Nanobody substitutions against a bacterial DUF433 domain-containing protein

The target is a DUF433 domain-containing protein from bacteria.

Target sequence: MKFERITINPEICTGKPCIRGLRFPVSRLLGLLAAGDTREEILAQFPYLEPEDIEDALRYAAWLAEDEVVEFAR

Starting nanobody, numbered sequentially along the chain: EVQLVESGGGLVQPGRSLTLSCAASGFSVEDYINGWYRQAPGKQRELVAAIDSKTIYDADSVKGRFTISRDNAKNSIYLQMNSLRPEDTALYYCAAEDDDDDSPYTYWGQGTQVTVSS

Here is the predicted structure of the unmutated complex.
């Protein structure tokens, strides 16, 4: 599955997944939602974000939660 | 200790220009999204402009007149305000957005007053 709004760049936020190359990690966006902020509140506070950014972040989190269990040798 | 210190505000006539400066200490501005906010009497604080590696936001009310910039070597953020109008009168705050916080909050300066009046 491709997440066009999720970027990973080692020079931005130490390589965390971020929104559209901004110094805005997916984890920060999800943390705001988990703390109870509505989508409308988030977009008003960070007007450089777009509604689709929130939806892609949620889809990305859902994909990670359903991802294959990776077993490590040892 | 994290500090953001704004300067450059003042009383100016309509149509004139000002440059606001924000000196940061205790962190590197290039590691954050930086912004200028303003709050006029009786109104809510609003984001005026924001910058990451380049400008990422300009409010419609200031578009084409204000320019945010950043100098990483001086660890400073600037707002060039041209063609000032009485409606631009407000307390202007510099901010840096924390990238790893459950809260929607950022570091804030104490503000610098801009008053545009004849």
């Amino acid at each position: 599955m491709k997440f066009e709004r999720i970027t990973i760049n080692p020079e931005i936020c130490t390589g965390k997944p971020c929104i559209r190359g901004l110094r805005f990690p997916v984890s920060r966006l999800l943390g705001l939602l988990a703390a109870g902020d509505t989508r409308e509140e988030i977009l008003a506070q960070f007007p450089y974000l777009e509604p689709e950014d929130i939806e892609d972040a949620l889809r990305y989190a859902a994909w990670l939660a359903e991802d294959e269990v990776v077993e490590f040798a040892r | 200790e994290v500090q953001l210190v704004e300067s450059g505000g003042g009383l100016v006539q309509p149509g004139r220009s000002l440059t606001l400066s924000c000196a940061a200490s205790g962190f590197s501005v290039e590691d954050y999204i930086n912004g200028w906010y303003r709050q006029a009497p009786g109104k809510q604080r609003e984001l005026v402009a924001a910058i990451d590696s380049k400008t990422i936001y300009d409010a419609d009310s200031v578009k084409g007149r204000f320019t945010i910039s950043r100098d990483n070597a001086k660890n400073s953020i600037y707002l060039q305000m041209n063609s000032l109008r009485p409606e631009d009168t407000a307390l202007y705050y510099c901010a840096a957005e924390d990238d790893d916080d459950d809260s929607p909050y950022t570091y804030w300066g104490q503000g610098t007053q801009v008053t545009v009046s004849s």

All structures here are computed, and each substitution's effect is judged from prediction rather than measurement.

1. Q: With the starting nanobody as the template, what happens on changing its tyrosine 32 to alanine? A: The mutant comes out ahead in the prediction and becomes the template. Either side chain at this CDR1 position only grazes target Arg23. Elsewhere, hydrogen bonds appear from binder Tyr37 to the backbone of target Gln45, from binder Thr106 to the same glutamine, and from the backbone of binder Pro104 to target Arg28. Removing the bulky ring may let the nanobody settle differently.

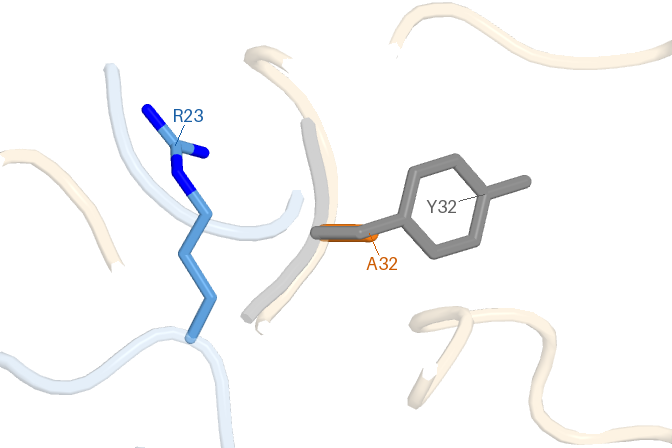
Tyrosine 32 to alanine, with the old side chain gray, the new one orange and target Arg23 blue. Here and below, any dashes link polar atoms that lie close in one sampled model; some don't hold up in repeat predictions, and the text doesn't count them.

2. Q: How does changing binder isoleucine 33 to aspartate fare? A: It is predicted to destabilize the complex greatly. Ile33, in CDR1, rests against target Arg23, Phe24 and Tyr48, whereas the mutant cannot be placed reliably. A short, charged side chain probably suits this largely aromatic patch poorly.

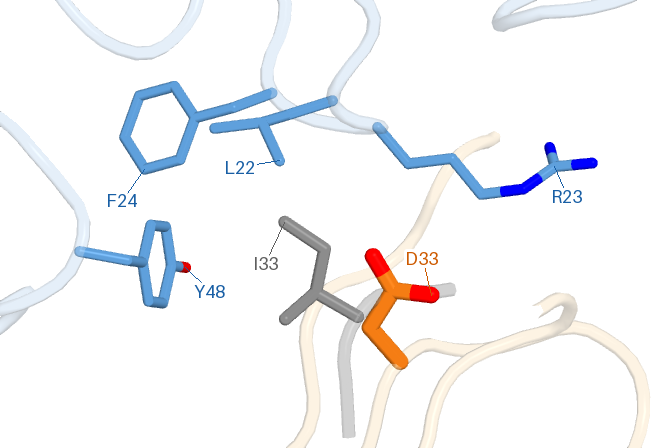
Isoleucine 33 to aspartate, with target Leu22, Arg23, Phe24 and Tyr48.

3. Q: What follows from changing aspartate 52 to threonine in the binder's CDR2? A: The mutant falls far behind in the prediction. Asp52 lies against target Arg23, forming a salt bridge with its side chain and a hydrogen bond to its backbone. No dependable arrangement emerges with threonine, which can hydrogen bond but cannot supply the negative charge.

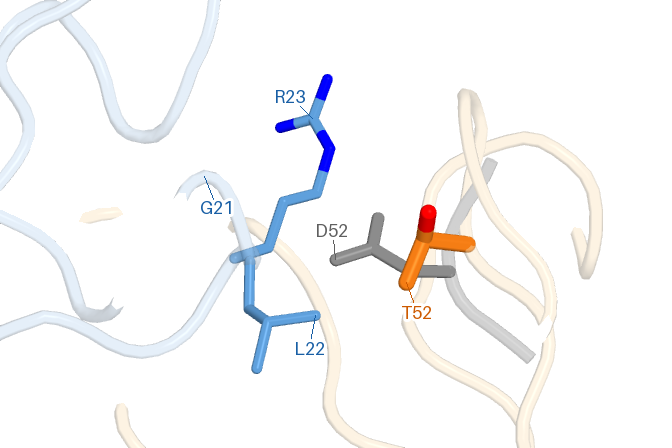
Aspartate 52 to threonine, with target Gly21, Leu22 and Arg23.

4. Q: What is the effect of changing binder serine 53 to aspartate? A: It is predicted to stabilize the complex, and this mutant becomes the template. Ser53, in CDR2, has no lasting contact, while Asp53 forms a salt bridge with target Arg23. That pairing appears to outweigh the drawbacks: binder Arg70 now sits near the similarly charged Arg23, and binder Thr106 loses a hydrogen bond to target Arg28.

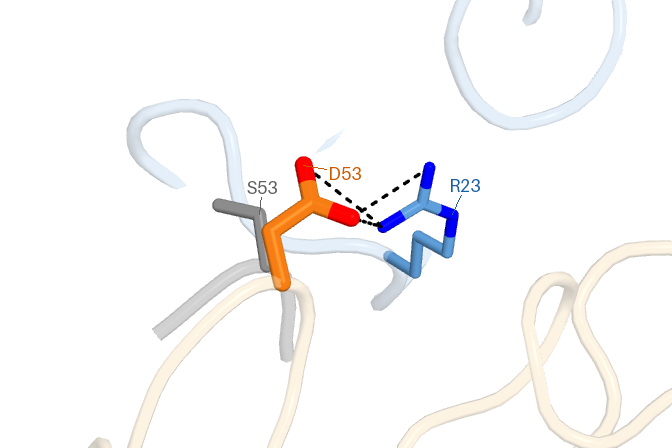
Serine 53 to aspartate, with target Arg23.

5. Q: In the binder's CDR3, what does serine 103 to threonine do? A: The prediction is about level, so the template stays. The backbone hydrogen bond from Ser103 to target Arg28 disappears, and Thr103 makes no consistent contact. Binder Thr106 regains its hydrogen bond to that arginine, which may compensate.

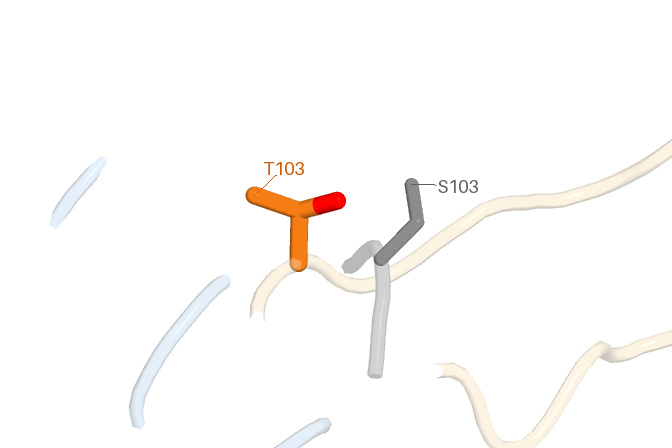
Serine 103 to threonine, with no target residue near enough to draw.

6. Q: How does the binder respond to changing aspartate 53 to tryptophan? A: It comes out far behind in the prediction. The salt bridge to target Arg23 is lost, and the large neutral ring finds no regular partner. Binder Arg70 is no longer close to Arg23, but any relief from repulsion seems too small to repay the loss.

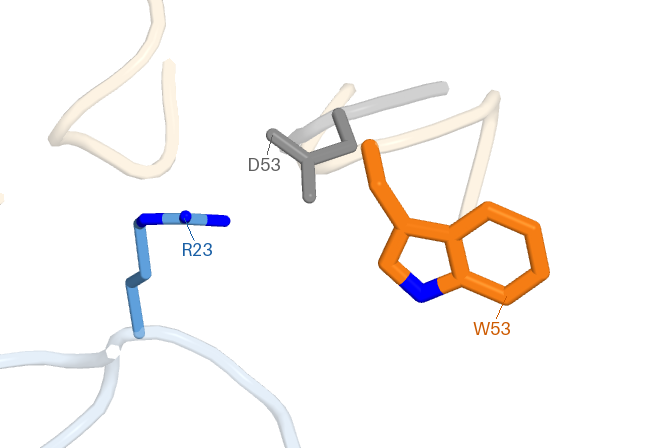
Aspartate 53 to tryptophan, with target Arg23.

7. Q: What about binder aspartate 53 to histidine? A: Strong destabilization is predicted. The mutant has no trustworthy placement on the target. Histidine is polar but mostly neutral, so it presumably cannot replace the carboxylate that pairs with target Arg23.

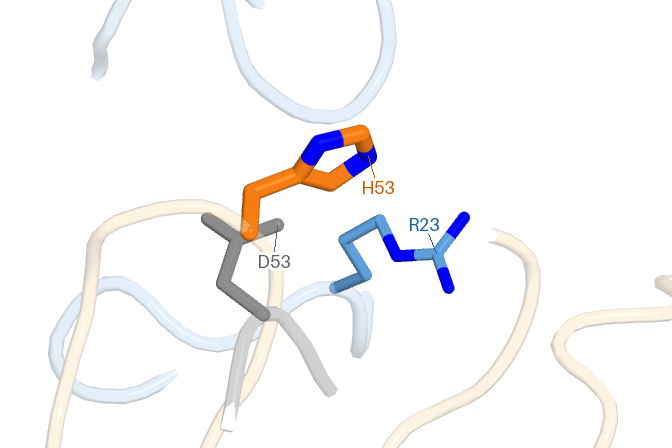
Aspartate 53 to histidine, with target Arg23.

8. Q: What comes of changing binder serine 103 to phenylalanine? A: The mutant roughly ties with the template in the prediction and is not kept. As with threonine, the backbone hydrogen bond to target Arg28 gives way to one from binder Thr106, and the new residue has no persistent contact. Binder Pro104 also leaves target Gly31 and Leu32, while binder Arg70 parts from target Arg23. These shifts may cancel out or simply matter little.

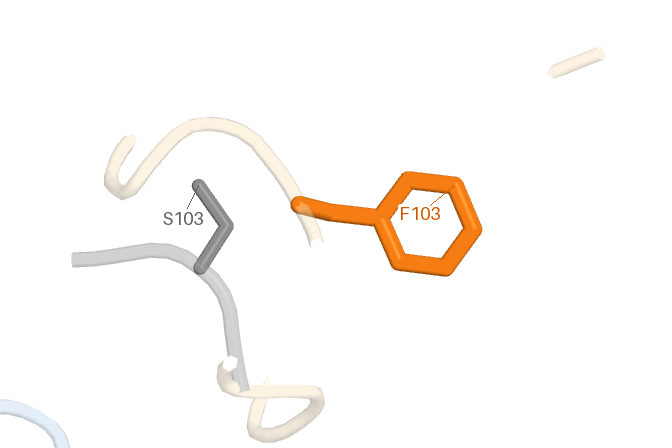
Serine 103 to phenylalanine, with no target residue within drawing range.

9. Q: In the binder's CDR1, how does aspartate 31 to glutamate compare? A: Predicted stability is essentially unchanged, and Asp31 stays. Both residues only brush target Arg23, so the longer side chain keeps the charge without adding an interaction.

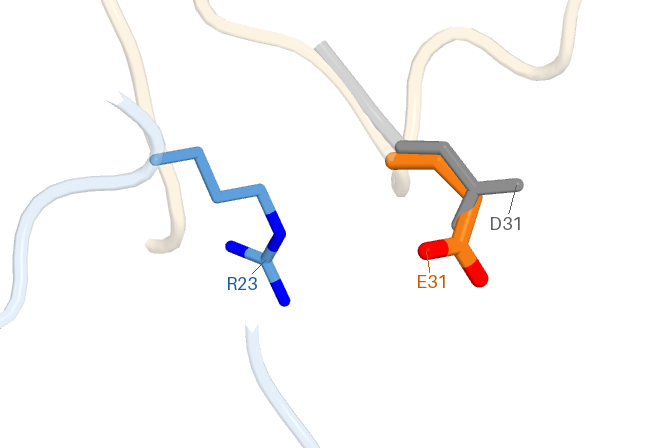
Aspartate 31 to glutamate, with target Arg23.

10. Q: What happens on changing binder tyrosine 57 to histidine? A: The prediction puts this mutant far behind. Tyr57, in CDR2, lies against target Pro47 and Tyr48, and with histidine the docking becomes uncertain. A smaller, more polar ring probably covers these target rings less well.

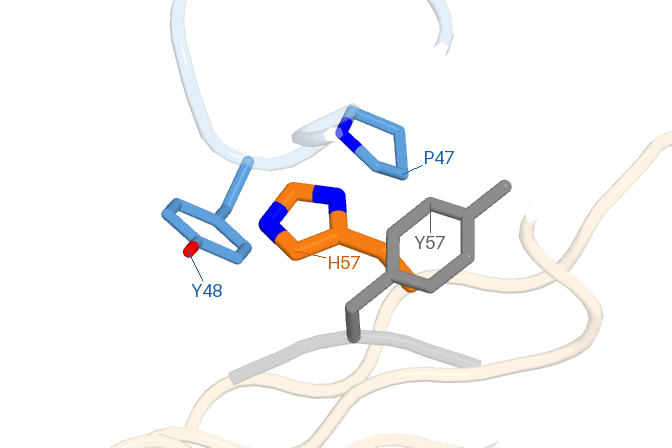
Tyrosine 57 to histidine, with target Pro47 and Tyr48.

11. Q: Where does changing isoleucine 33 to valine leave the binder? A: It comes out behind in the prediction. Val33 still meets target Arg23 but no longer reaches Phe24 or Tyr48, and binder Ser103 loses its backbone hydrogen bond to target Arg28. Valine stays hydrophobic but is a carbon smaller, which may explain a setback milder than with aspartate.

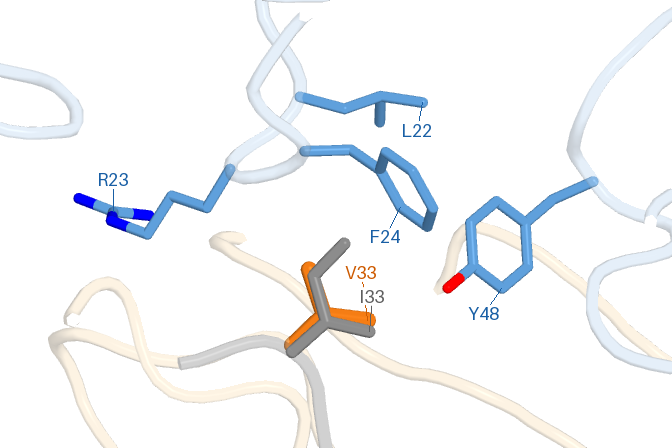
Isoleucine 33 to valine, with target Leu22, Arg23, Phe24 and Tyr48.

12. Q: What does isoleucine 56 to tryptophan do in the binder's CDR2? A: It is predicted to destabilize the complex severely. Ile56 nestles against target Leu22 and Tyr48, while the mutant has no convincing fit. Both side chains are hydrophobic, so tryptophan's size or shape is the likelier problem.

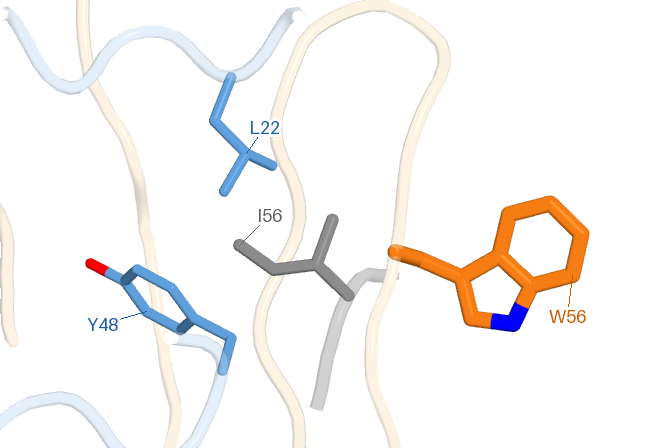
Isoleucine 56 to tryptophan, with target Leu22 and Tyr48.

13. Q: How does binder isoleucine 33 to arginine turn out? A: The mutant lands far behind in the prediction. Its position on the target is unresolved, but a long, positive side chain would plausibly crowd the spot where isoleucine meets target Phe24 and Tyr48, and repel target Arg23.

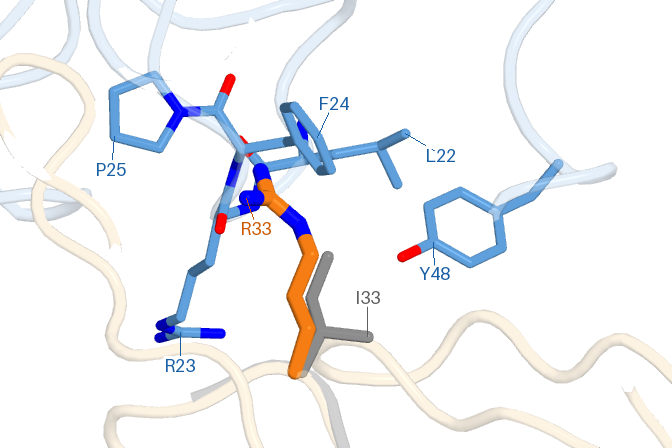
Isoleucine 33 to arginine, laid onto the template's pose, with target Leu22, Arg23, Phe24, Pro25 and Tyr48.

14. Q: What results from changing binder aspartate 52 to serine? A: A large loss of stability is predicted. The template's salt bridge and hydrogen bond to target Arg23 give way to a poorly defined complex. Serine lacks threonine's branch yet fares similarly, pointing to the missing carboxylate as the likely cause in both.

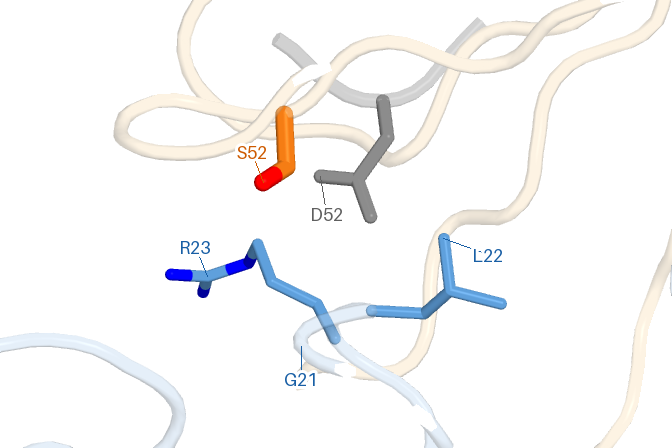
Aspartate 52 to serine, with target Gly21, Leu22 and Arg23.

15. Q: How does changing binder tyrosine 57 to methionine fare? A: It comes out far behind in the prediction. Met57 still touches target Pro47 and Tyr48, and binder Arg70 is no longer near target Arg23, so the contacts do not explain the drop. A flexible chain may match this surface less well than a broad, flat ring.

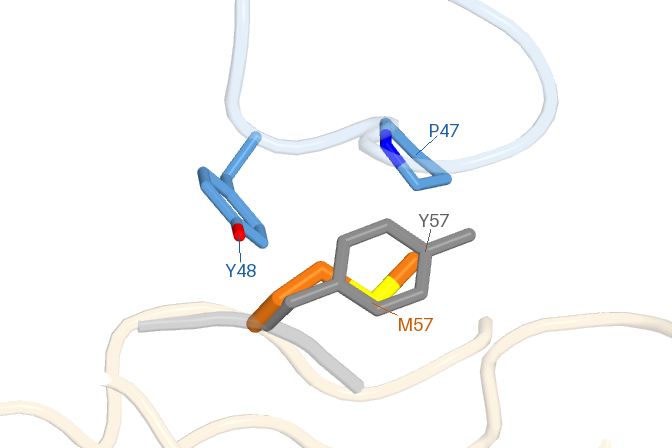
Tyrosine 57 to methionine, with target Pro47 and Tyr48.

16. Q: What is the effect of binder tyrosine 57 to lysine? A: The substitution is predicted to destabilize the complex heavily. Lys57 keeps contact with target Pro47 and Tyr48, while binder Pro104 comes away from target Gly31 and Leu32. That same loss carries no apparent cost in mutant 8, so replacing the tyrosine ring is the more plausible cause.

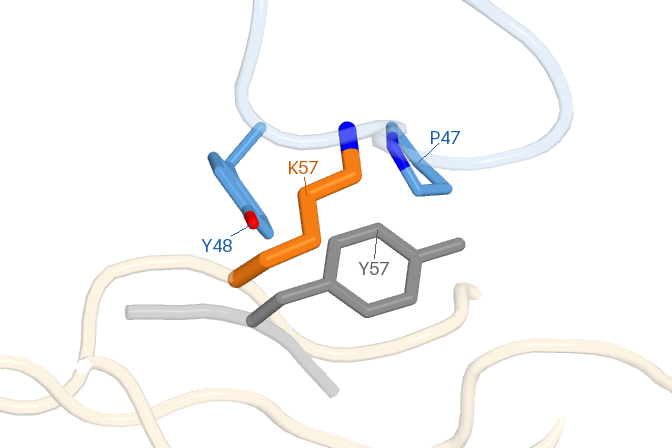
Tyrosine 57 to lysine, with target Pro47 and Tyr48.

17. Q: What follows from changing aspartate 101 to serine in the binder's CDR3? A: This mutant moves ahead in the prediction and becomes the template. Asp101 only skims target Arg28, and Ser101 has no sustained contact, so the contacts leave the gain unexplained. One possibility is less repulsion within this very acidic loop.

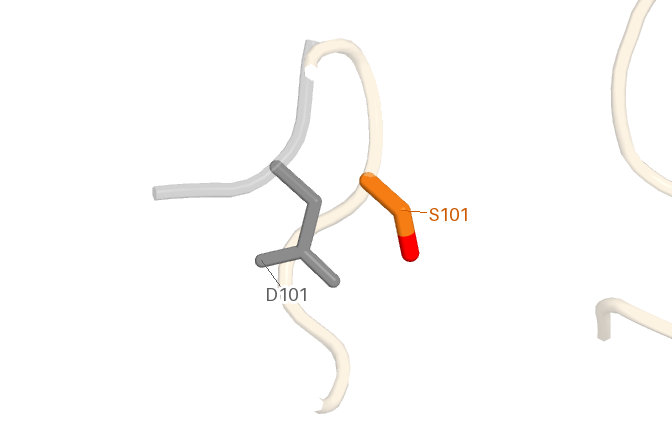
Aspartate 101 to serine, with no target residue close enough to show.

18. Q: What happens on changing binder aspartate 53 to arginine? A: The prediction places the mutant far behind the template. No reliable complex emerges. Reversing the charge removes the salt bridge partner of target Arg23 and probably puts repulsion in its place.

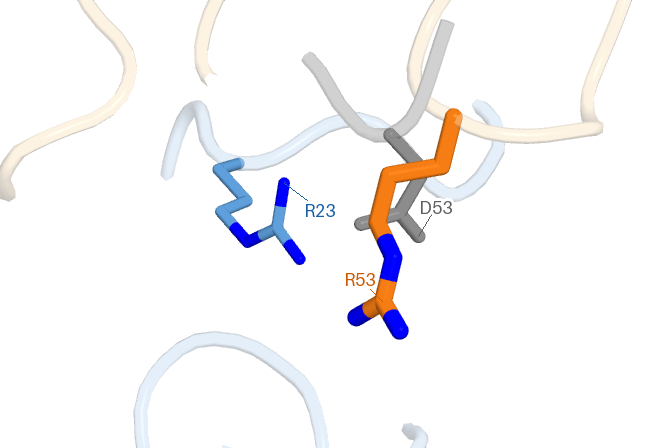
Aspartate 53 to arginine, with target Arg23.

The best design overall is mutant 17, which combines tyrosine 32 to alanine, serine 53 to aspartate and aspartate 101 to serine. It comes out far ahead of the start in the prediction, with moderate confidence in its modelled interface.

Final sequence: EVQLVESGGGLVQPGRSLTLSCAASGFSVEDAINGWYRQAPGKQRELVAAIDDKTIYDADSVKGRFTISRDNAKNSIYLQMNSLRPEDTALYYCAAEDDDSDSPYTYWGQGTQVTVSS

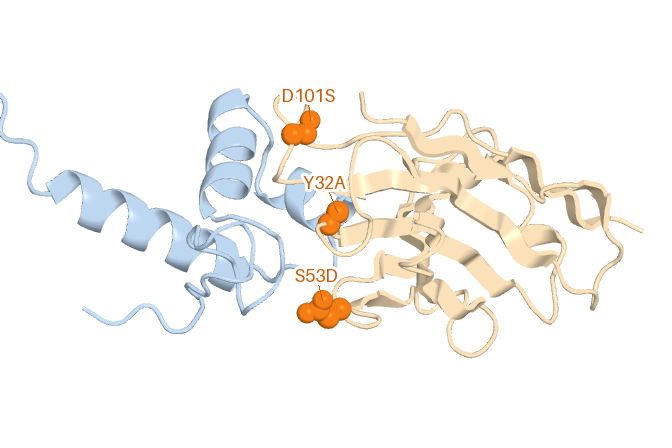
The whole final complex, with the target pale blue, the binder pale orange and side chains that differ from the start as orange spheres.

Against this target, the predictions favor aspartates at binder positions 52 and 53, both paired with target Arg23. They also favor closely fitted hydrophobic and aromatic side chains: binder Ile33 against target Arg23, Phe24 and Tyr48, binder Ile56 against target Leu22 and Tyr48, and binder Tyr57 against target Pro47 and Tyr48.

Other modelled contacts are untested by substitution, including the salt bridge from binder Glu97 to target Arg28 and the framework contacts of binder Tyr37, Leu47 and Ala50 around target Gln45, Pro47 and Tyr48. At the edge of the interface, the predictions prefer small, neutral Ala32 and Ser101 in the binder and tolerate the substitutions tried at 31 and 103. They argue against removing the negative charge at 52 or 53, shortening or charging Ile33, putting a bulky ring at 56, or replacing Tyr57 with a smaller ring or a flexible chain.